Scientist: Which surface of the Leptospiraceae bacterium Smr/MutS family protein does this nanobody cover?

Target: MREIHVRRLRYPEARRELERQLNAAFMAGERRVHVVHGVGSGRLKKMVADLVQEMGFGSVVERDALMYNPGVTVVDLFPPDQQTLKMYRG

Starting nanobody: QVQLQESGGGLVQAGGSLRLSCTTSGLISRIVFLSWFRQAPGEEREFVGAIQVALGTIDYADSVKGRFTISRDNAKNTFYLQMNSLKTEDTAVYYCAAMARSPDVPGSIVTYWGQGTQVTVSS

Predicted structure:
Amino acid sequence: MREIHVRRLRYPEARRELERQLNAAFMAGERRVHVVHGVGSGRLKKMVADLVQEMGFGSVVERDALMYNPGVTVVDLFPPDQQTLKMYRG
Amino acid sequence: QVQLQESGGGLVQAGGSLRLSCTTSGLISRIVFLSWFRQAPGEEREFVGAIQVALGTIDYADSVKGRFTISRDNAKNTFYLQMNSLKTEDTAVYYCAAMARSPDVPGSIVTYWGQGTQVTVSS
């Protein structure tokens, strides 16, 4: 399972790294990723949620209090079309 | 439902340039990726390049990187492939494709295809 680490990156670099890895995870057919953004001011957490909604091929998993980690966002990715994915990867 | 129509194919000399267009219509707000693929005679359809619609991230196959450029005009719902420094091995039918969120099956992605446009590169 992929972990995407943006906790120590500056905001513009964190956004670019998240975009890169979310696109790669989707095209690899991955179904779930964990984004490690840290707690801080909540700015990176908000960016992650906004980016996932904007990209349109995933959703943030709502987790119960017993499994909650405030420094991590869990993202489910929509299933890719397997025929197209095969053509993309060669 | 997404409809795609390619245009701009033709015959061009090796070393030349050509620009393909793909016009999109229908439920286009659901599109997450727009892509170009190509298929040479006797070969399987292969990836050329793609743009993530919301984020603008562009990716290219290694064989075309540096020679081909993807762009779009959102006002015209048109997606382009600028092909420069063309080689005979670029000869193929070029297809545009849209990966879109299904309106019927939540959490599912469906791919829609154009009918293709022929590109022939002569030596």
């Amino acid at each position: 399972m992929r972990e995407i680490h943006v906790r120590r990156l500056r905001y513009p670099e964190a956004r670019r790294e998240l975009e890169r890895q979310l696109n790669a995870a989707f095209m690899a057919g991955e179904r779930r990723v964990h984004v490690v953004h840290g707690v801080g001011s909540g700015r990176l957490k908000k960016m992650v949620a906004d980016l996932v909604q904007e990209m349109g091929f995933g959703s943030v998993v709502e987790r119960d209090a017993l499994m909650y980690n405030p420094g991590v966002t869990v993202v489910d990715l929509f299933p890719p079309d397997q025929q197209t994915l095969k053509m993309y990867r060669g | 439902q997404v409809q795609l129509q390619e245009s701009g194919g033709g015959l061009v000399q090796a070393g030349g340039s050509l620009r393909l267009s793909c016009t999109t219509s229908g439920l286009i707000s659901r599109i997450v990726f727009l892509s170009w693929f190509r298929q040479a005679p006797g070969e399987e359809r292969e990836f050329v390049g793609a743009i993530q619609v919301a984020l603008g991230t562009i990716d290219y196959a290694d064989s075309v990187k540096g020679r081909f450029t993807i762009s779009r005009d959102n006002a015209k719902n048109t997606f382009y492939l600028q092909m420069n420094s063309l080689k005979t091995e670029d000869t193929a039918v070029y297809y545009c494709a849209a990966m879109a969120r299904s309106p019927d099956v939540p959490g599912s992605i469906v791919t829609y295809w154009g009918q293709g446009t022929q590109v022939t590169v002569s030596s």

Colleague: A largely hydrophobic one, including target F26, M27, F57, F78, M87 and Y88. The structures and binding effects we discuss are all computed, not measured. Nanobody numbering is sequential.

Scientist: Binder Q52 hydrogen-bonds to the target's M55 backbone and touches F57, while binder T111 bonds to target D81 and T84. Does Q52T/T111K help or hurt?

Colleague: It's predicted to hurt badly, and no reliable pose emerges. Losing those hydrogen bonds could explain it, but either change may be responsible.

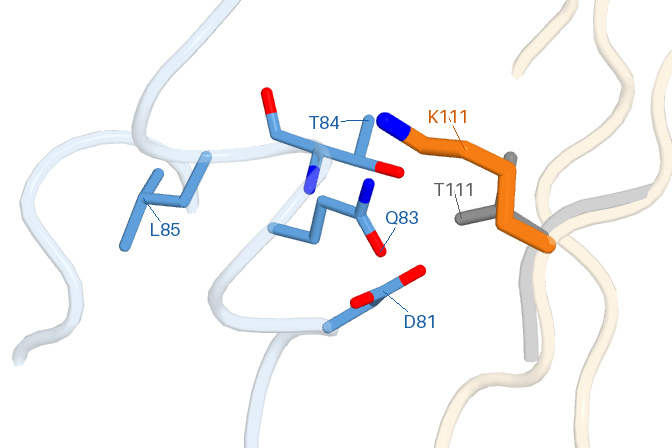
T111K overlaid on the earlier pose near target D81 and T84, with the old side chain gray, the new orange and target residues blue. Throughout, dashed lines are the polar contacts of just the one model drawn; a bond that most other predictions lack is treated as absent in the text.

Scientist: Binder S102, in CDR3, has no stable contact. Is binding lost with S102D?

Colleague: No, it's predicted to be preserved. Aspartate finds no partner either, and the parent sequence stays.

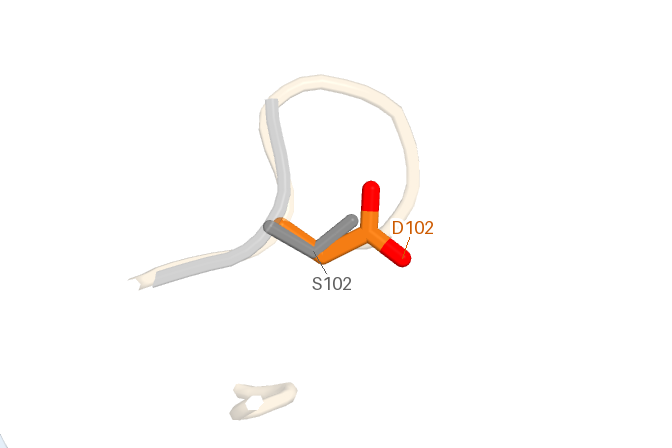
S102D, with no target residue close enough to draw.

Scientist: Binder A50 lacks steady contact, A54 touches target E54, and binder S108 grazes target F78. Which way does A50V/A54G/S108R shift affinity?

Colleague: Upward, in the predictions, making this the parent sequence. Valine reaches target Y88, as does binder S35, while glycine and arginine only brush the surface. Better packing around Y88 may contribute, though no change is isolated.

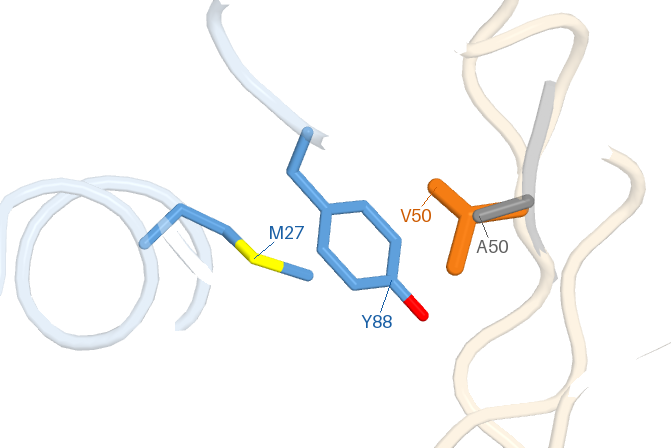
A50V near target M27 and Y88.

Scientist: Binder A97, at the base of CDR3, makes no lasting contact. Does A97H help or hurt?

Colleague: It helps predicted binding and is carried forward. Histidine packs against target Y88 and hydrogen-bonds to it, apparently outweighing some lost CDR2 contacts.

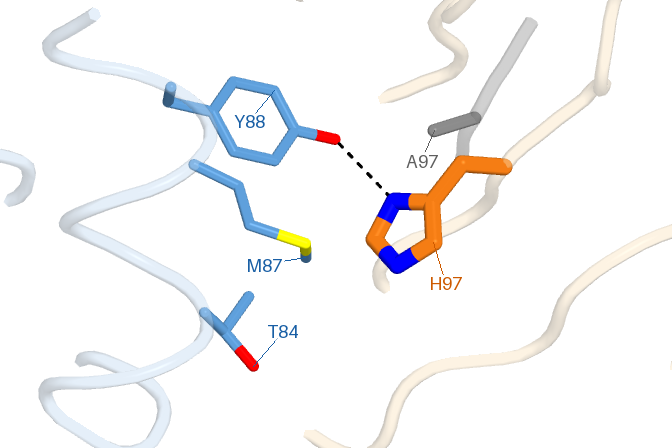
A97H near target T84, M87 and Y88.

Scientist: Is binding lost with H97R, which replaces that partner of target Y88?

Colleague: Yes, predicted binding declines sharply. Arginine bonds to the target's M87 backbone instead, the pose shifts, and binder S35 loses target Y88. The side chain is probably too long here, so histidine stays.

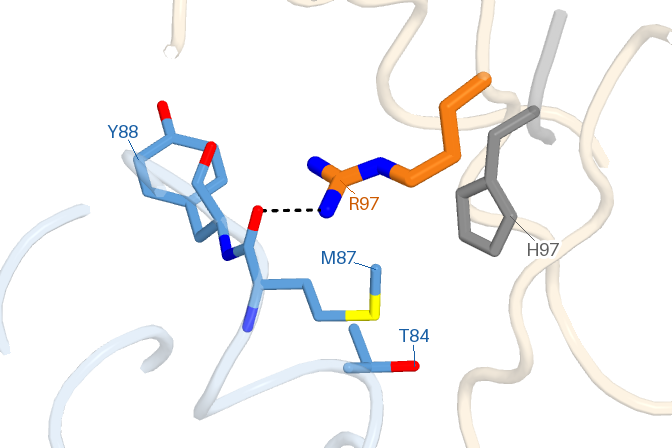
H97R near target T84, M87 and Y88.

Scientist: Binder L55 touches target E19, L51, E54 and M55, while binder G107 skims target F78. Predict how L55I/G107R shifts affinity.

Colleague: Upward; affinity is expected to rise, and both join the parent sequence. Isoleucine keeps only target E19 and M55. Arginine forms a salt bridge with target D76, bonds to S59 and lies against F78. That suggests arginine drives the gain, without proving it.

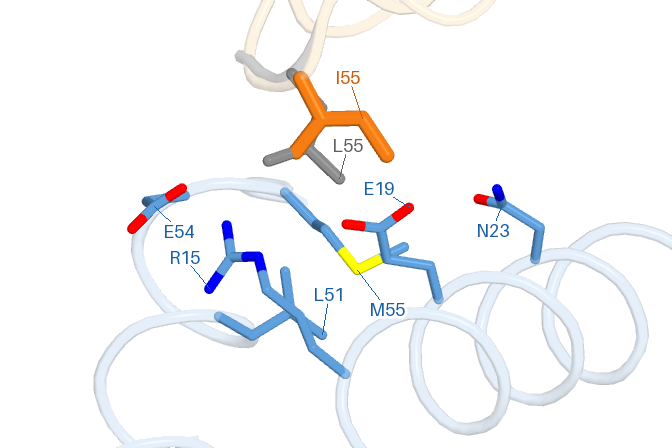
L55I near target E19, L51, E54 and M55.

Scientist: Binder F33, in CDR1, rests on target F26, M27 and F57. Does F33K help or hurt?

Colleague: Neither, by prediction, so phenylalanine stays. Lysine retains target F26 and M27 and hydrogen-bonds to N23, perhaps offsetting the loss of F57.

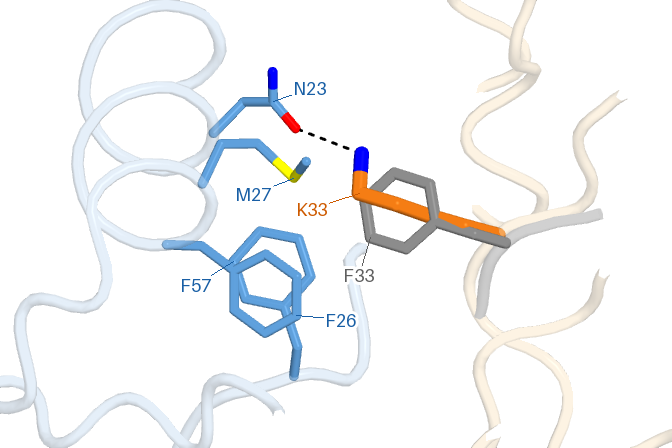
F33K near target N23, F26, M27 and F57.

Scientist: Binder V32 touches target G56, and binder R107 holds target S59, D76 and F78. Is binding lost with V32P/R107Y?

Colleague: Yes, computed binding falls steeply. Proline adds target F57, but tyrosine keeps only F78. The missing salt bridge and hydrogen bond are plausible causes, though proline could also strain CDR1.

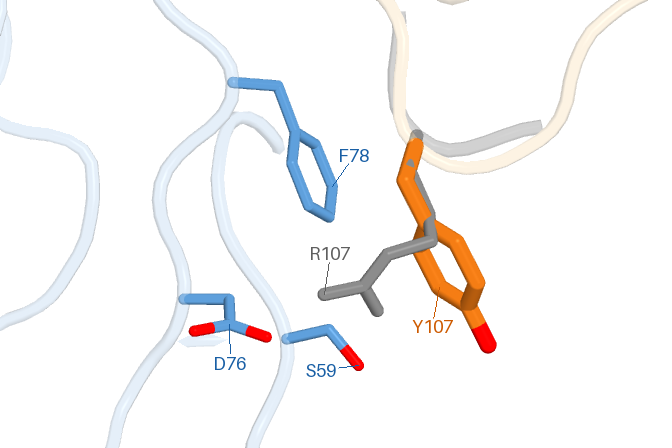
R107Y near target S59, D76 and F78.

Scientist: Binder F33 and I109 share target F26 and F57, the isoleucine also touching F78 and P80. Binder T111 now just grazes target T84. Where does F33R/I109E/T111I send affinity?

Colleague: Far downward, the predictions say, with no dependable pose. Two new charges on a hydrophobic patch may be too costly, although lysine alone is tolerated at binder position 33.

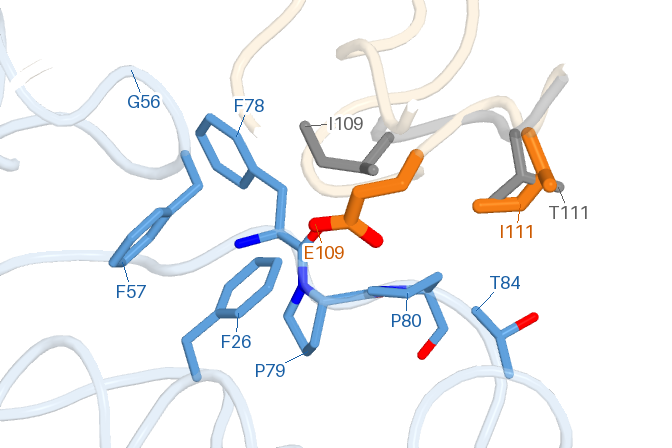
I109E/T111I overlaid on the earlier pose near target F26, F57, F78, P80 and T84.

Scientist: Binder R101 brushes target G56. Does F33S/R101Y/R107M, which also replaces the partners of target F26 and D76, help or hurt?

Colleague: It hurts modelled binding greatly. The pose moves and none of the new residues holds a contact. Losing aromatic packing and the salt bridge together probably explains it.

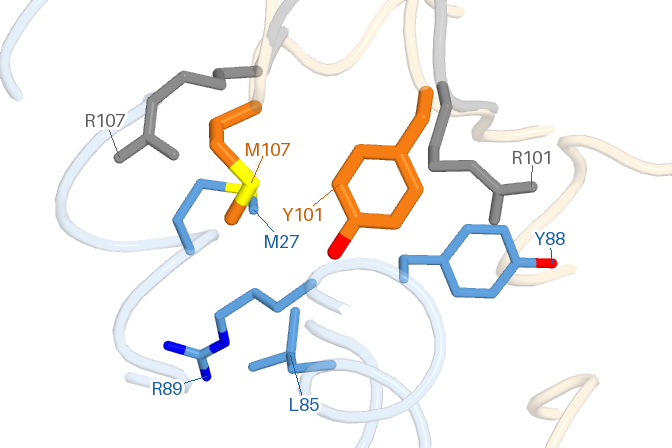
R101Y/R107M, with the old binder overlaid on the new pose, near target M27, L85, Y88 and R89.

Scientist: Binder Q52 now bonds to target N23, and binder R107 still pairs with target D76. Is binding lost with Q52W/R107L?

Colleague: Yes, a large decline is predicted. Tryptophan keeps the bond and adds target M27, while leucine retains only target F78. Arginine's polar contacts again look like the main loss.

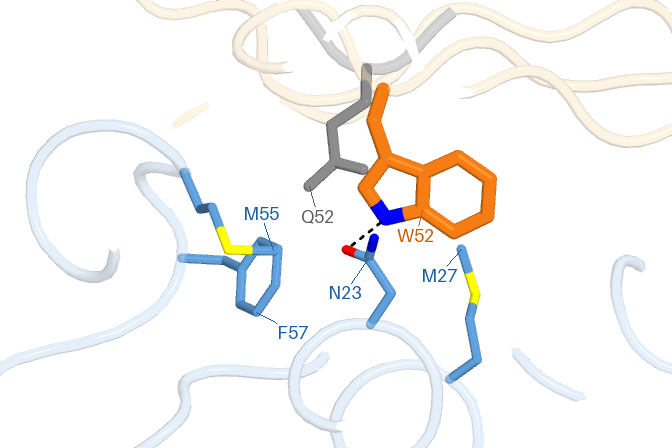
Q52W near target N23, M27, M55 and F57.

Scientist: Binder S35 touches and hydrogen-bonds to target Y88. Predict the direction for S35R.

Colleague: Downward; affinity is expected to drop. Arginine bonds to that tyrosine's backbone, but binder F37 loses its packing there and binder H97 its hydrogen bond. The larger residue seems to crowd its neighbours.

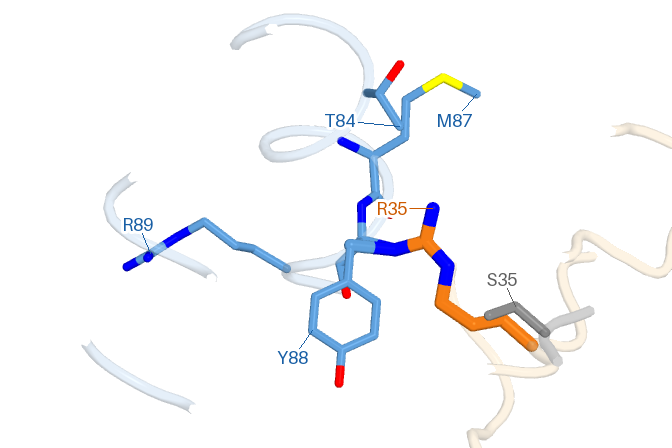
S35R near target T84, M87, Y88 and R89.

Scientist: Binder V50 meets target Y88, binder I109 covers the phenylalanine patch, and binder T111 skims target T84. Does V50L/I109L/T111H help or hurt?

Colleague: It's expected to hurt severely. Histidine bonds to target T84 and binder L50 keeps target Y88, but binder S35 stops packing there, and binder L109 loses target F57 and P80. Shape may matter as much as hydrophobicity.

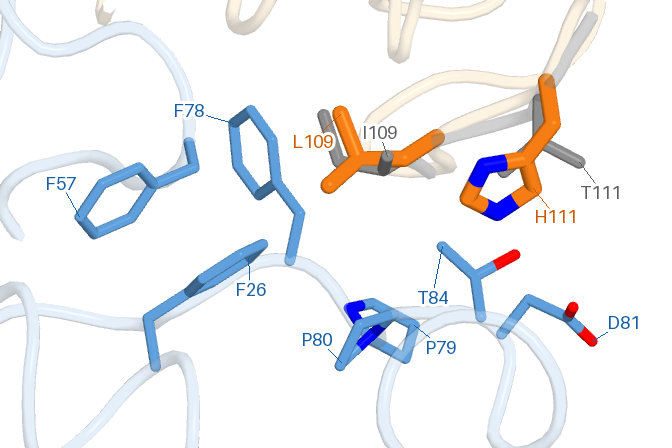
I109L/T111H near target F26, F57, F78, P80, D81 and T84.

Scientist: Is binding lost with F33Q/R107Y, replacing the ring on target F26, M27 and F57 and the charge beside D76?

Colleague: Yes, predicted binding weakens greatly. Glutamine makes only glancing contacts and tyrosine touches only target F78, so both sites probably suffer.

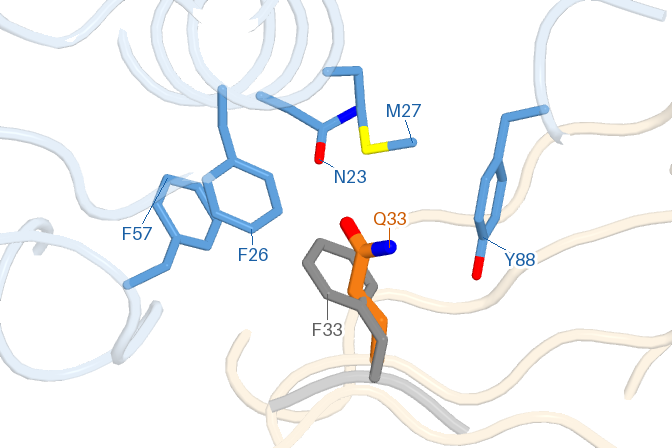
F33Q near target N23, F26, M27, F57 and Y88.

Scientist: Binder S35 and M99 both touch target Y88, and the methionine also reaches target F26 and P80. Which way does S35N/M99R move affinity?

Colleague: Sharply downward, as computed. Asparagine has no steady partner, arginine merely brushes target F26 and M27, and binder F37 and F47 lose target Y88. The pocket around that tyrosine appears disrupted.

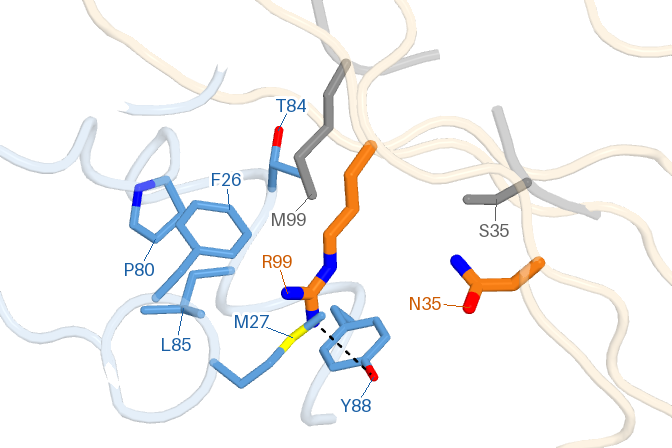
S35N/M99R near target F26, M27, P80 and Y88.

Scientist: Does Q52W/R107Y/I109Y help or hurt? The old residues engage target N23, D76 and the phenylalanine patch, respectively.

Colleague: It hurts predicted binding. All three rings find packing, and binder Y109 bonds to the target's F78 backbone. However, the pose shifts, the salt bridge disappears, and binder F33 loses target F26 and F57. The added packing apparently cannot compensate.

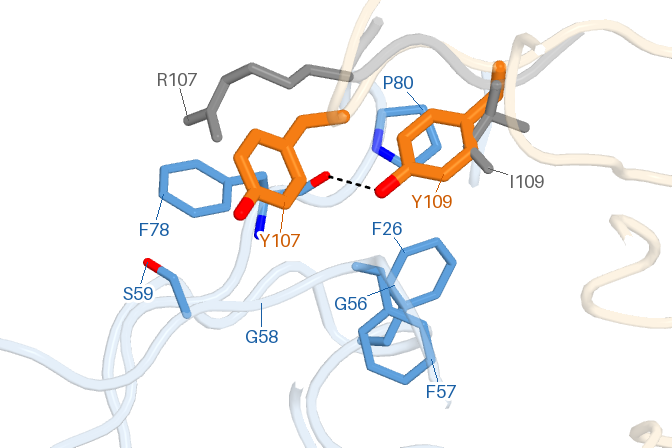
R107Y/I109Y, with the old binder overlaid on the new pose, near target F26, G56, F57, F78 and P80.

Scientist: Which variant is best overall?

Colleague: A50V/A54G/L55I/A97H/G107R/S108R, which has a confidently modelled interface and is predicted to bind far better than the start.

Its sequence: QVQLQESGGGLVQAGGSLRLSCTTSGLISRIVFLSWFRQAPGEEREFVGVIQVGIGTIDYADSVKGRFTISRDNAKNTFYLQMNSLKTEDTAVYYCHAMARSPDVPRRIVTYWGQGTQVTVSS

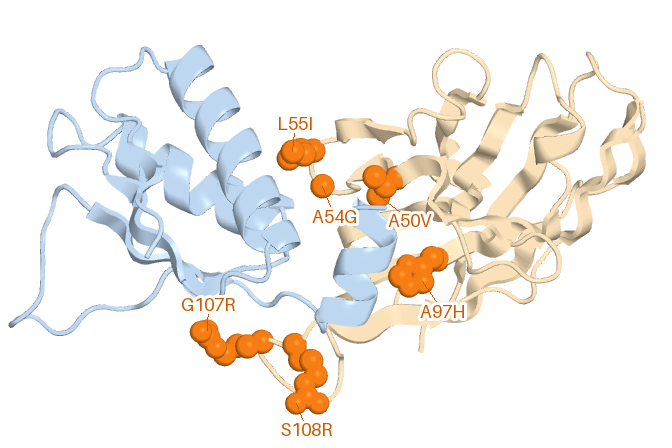
The final complex, with the target pale blue, the binder pale orange and side chains differing from the start as orange spheres.

Scientist: So what does this target want from a binder?

Colleague: The predictions favor enclosing target Y88 with binder F37, F47, V50 and M99, plus hydrogen bonds from S35 and H97. Histidine has the clearest support, since it helps alone. They also favor hydrophobic binder residues such as F33 and I109 against target F26 and F57, although lysine can replace F33, and binder R107 beside target D76 and S59.

They disfavor arginine at binder positions 35 and 97. Replacing binder R107 or I109 also looks costly, though those changes always come with others. Extra contacts from bulky residues don't appear to repay disturbing the tyrosine pocket or giving up the salt bridge.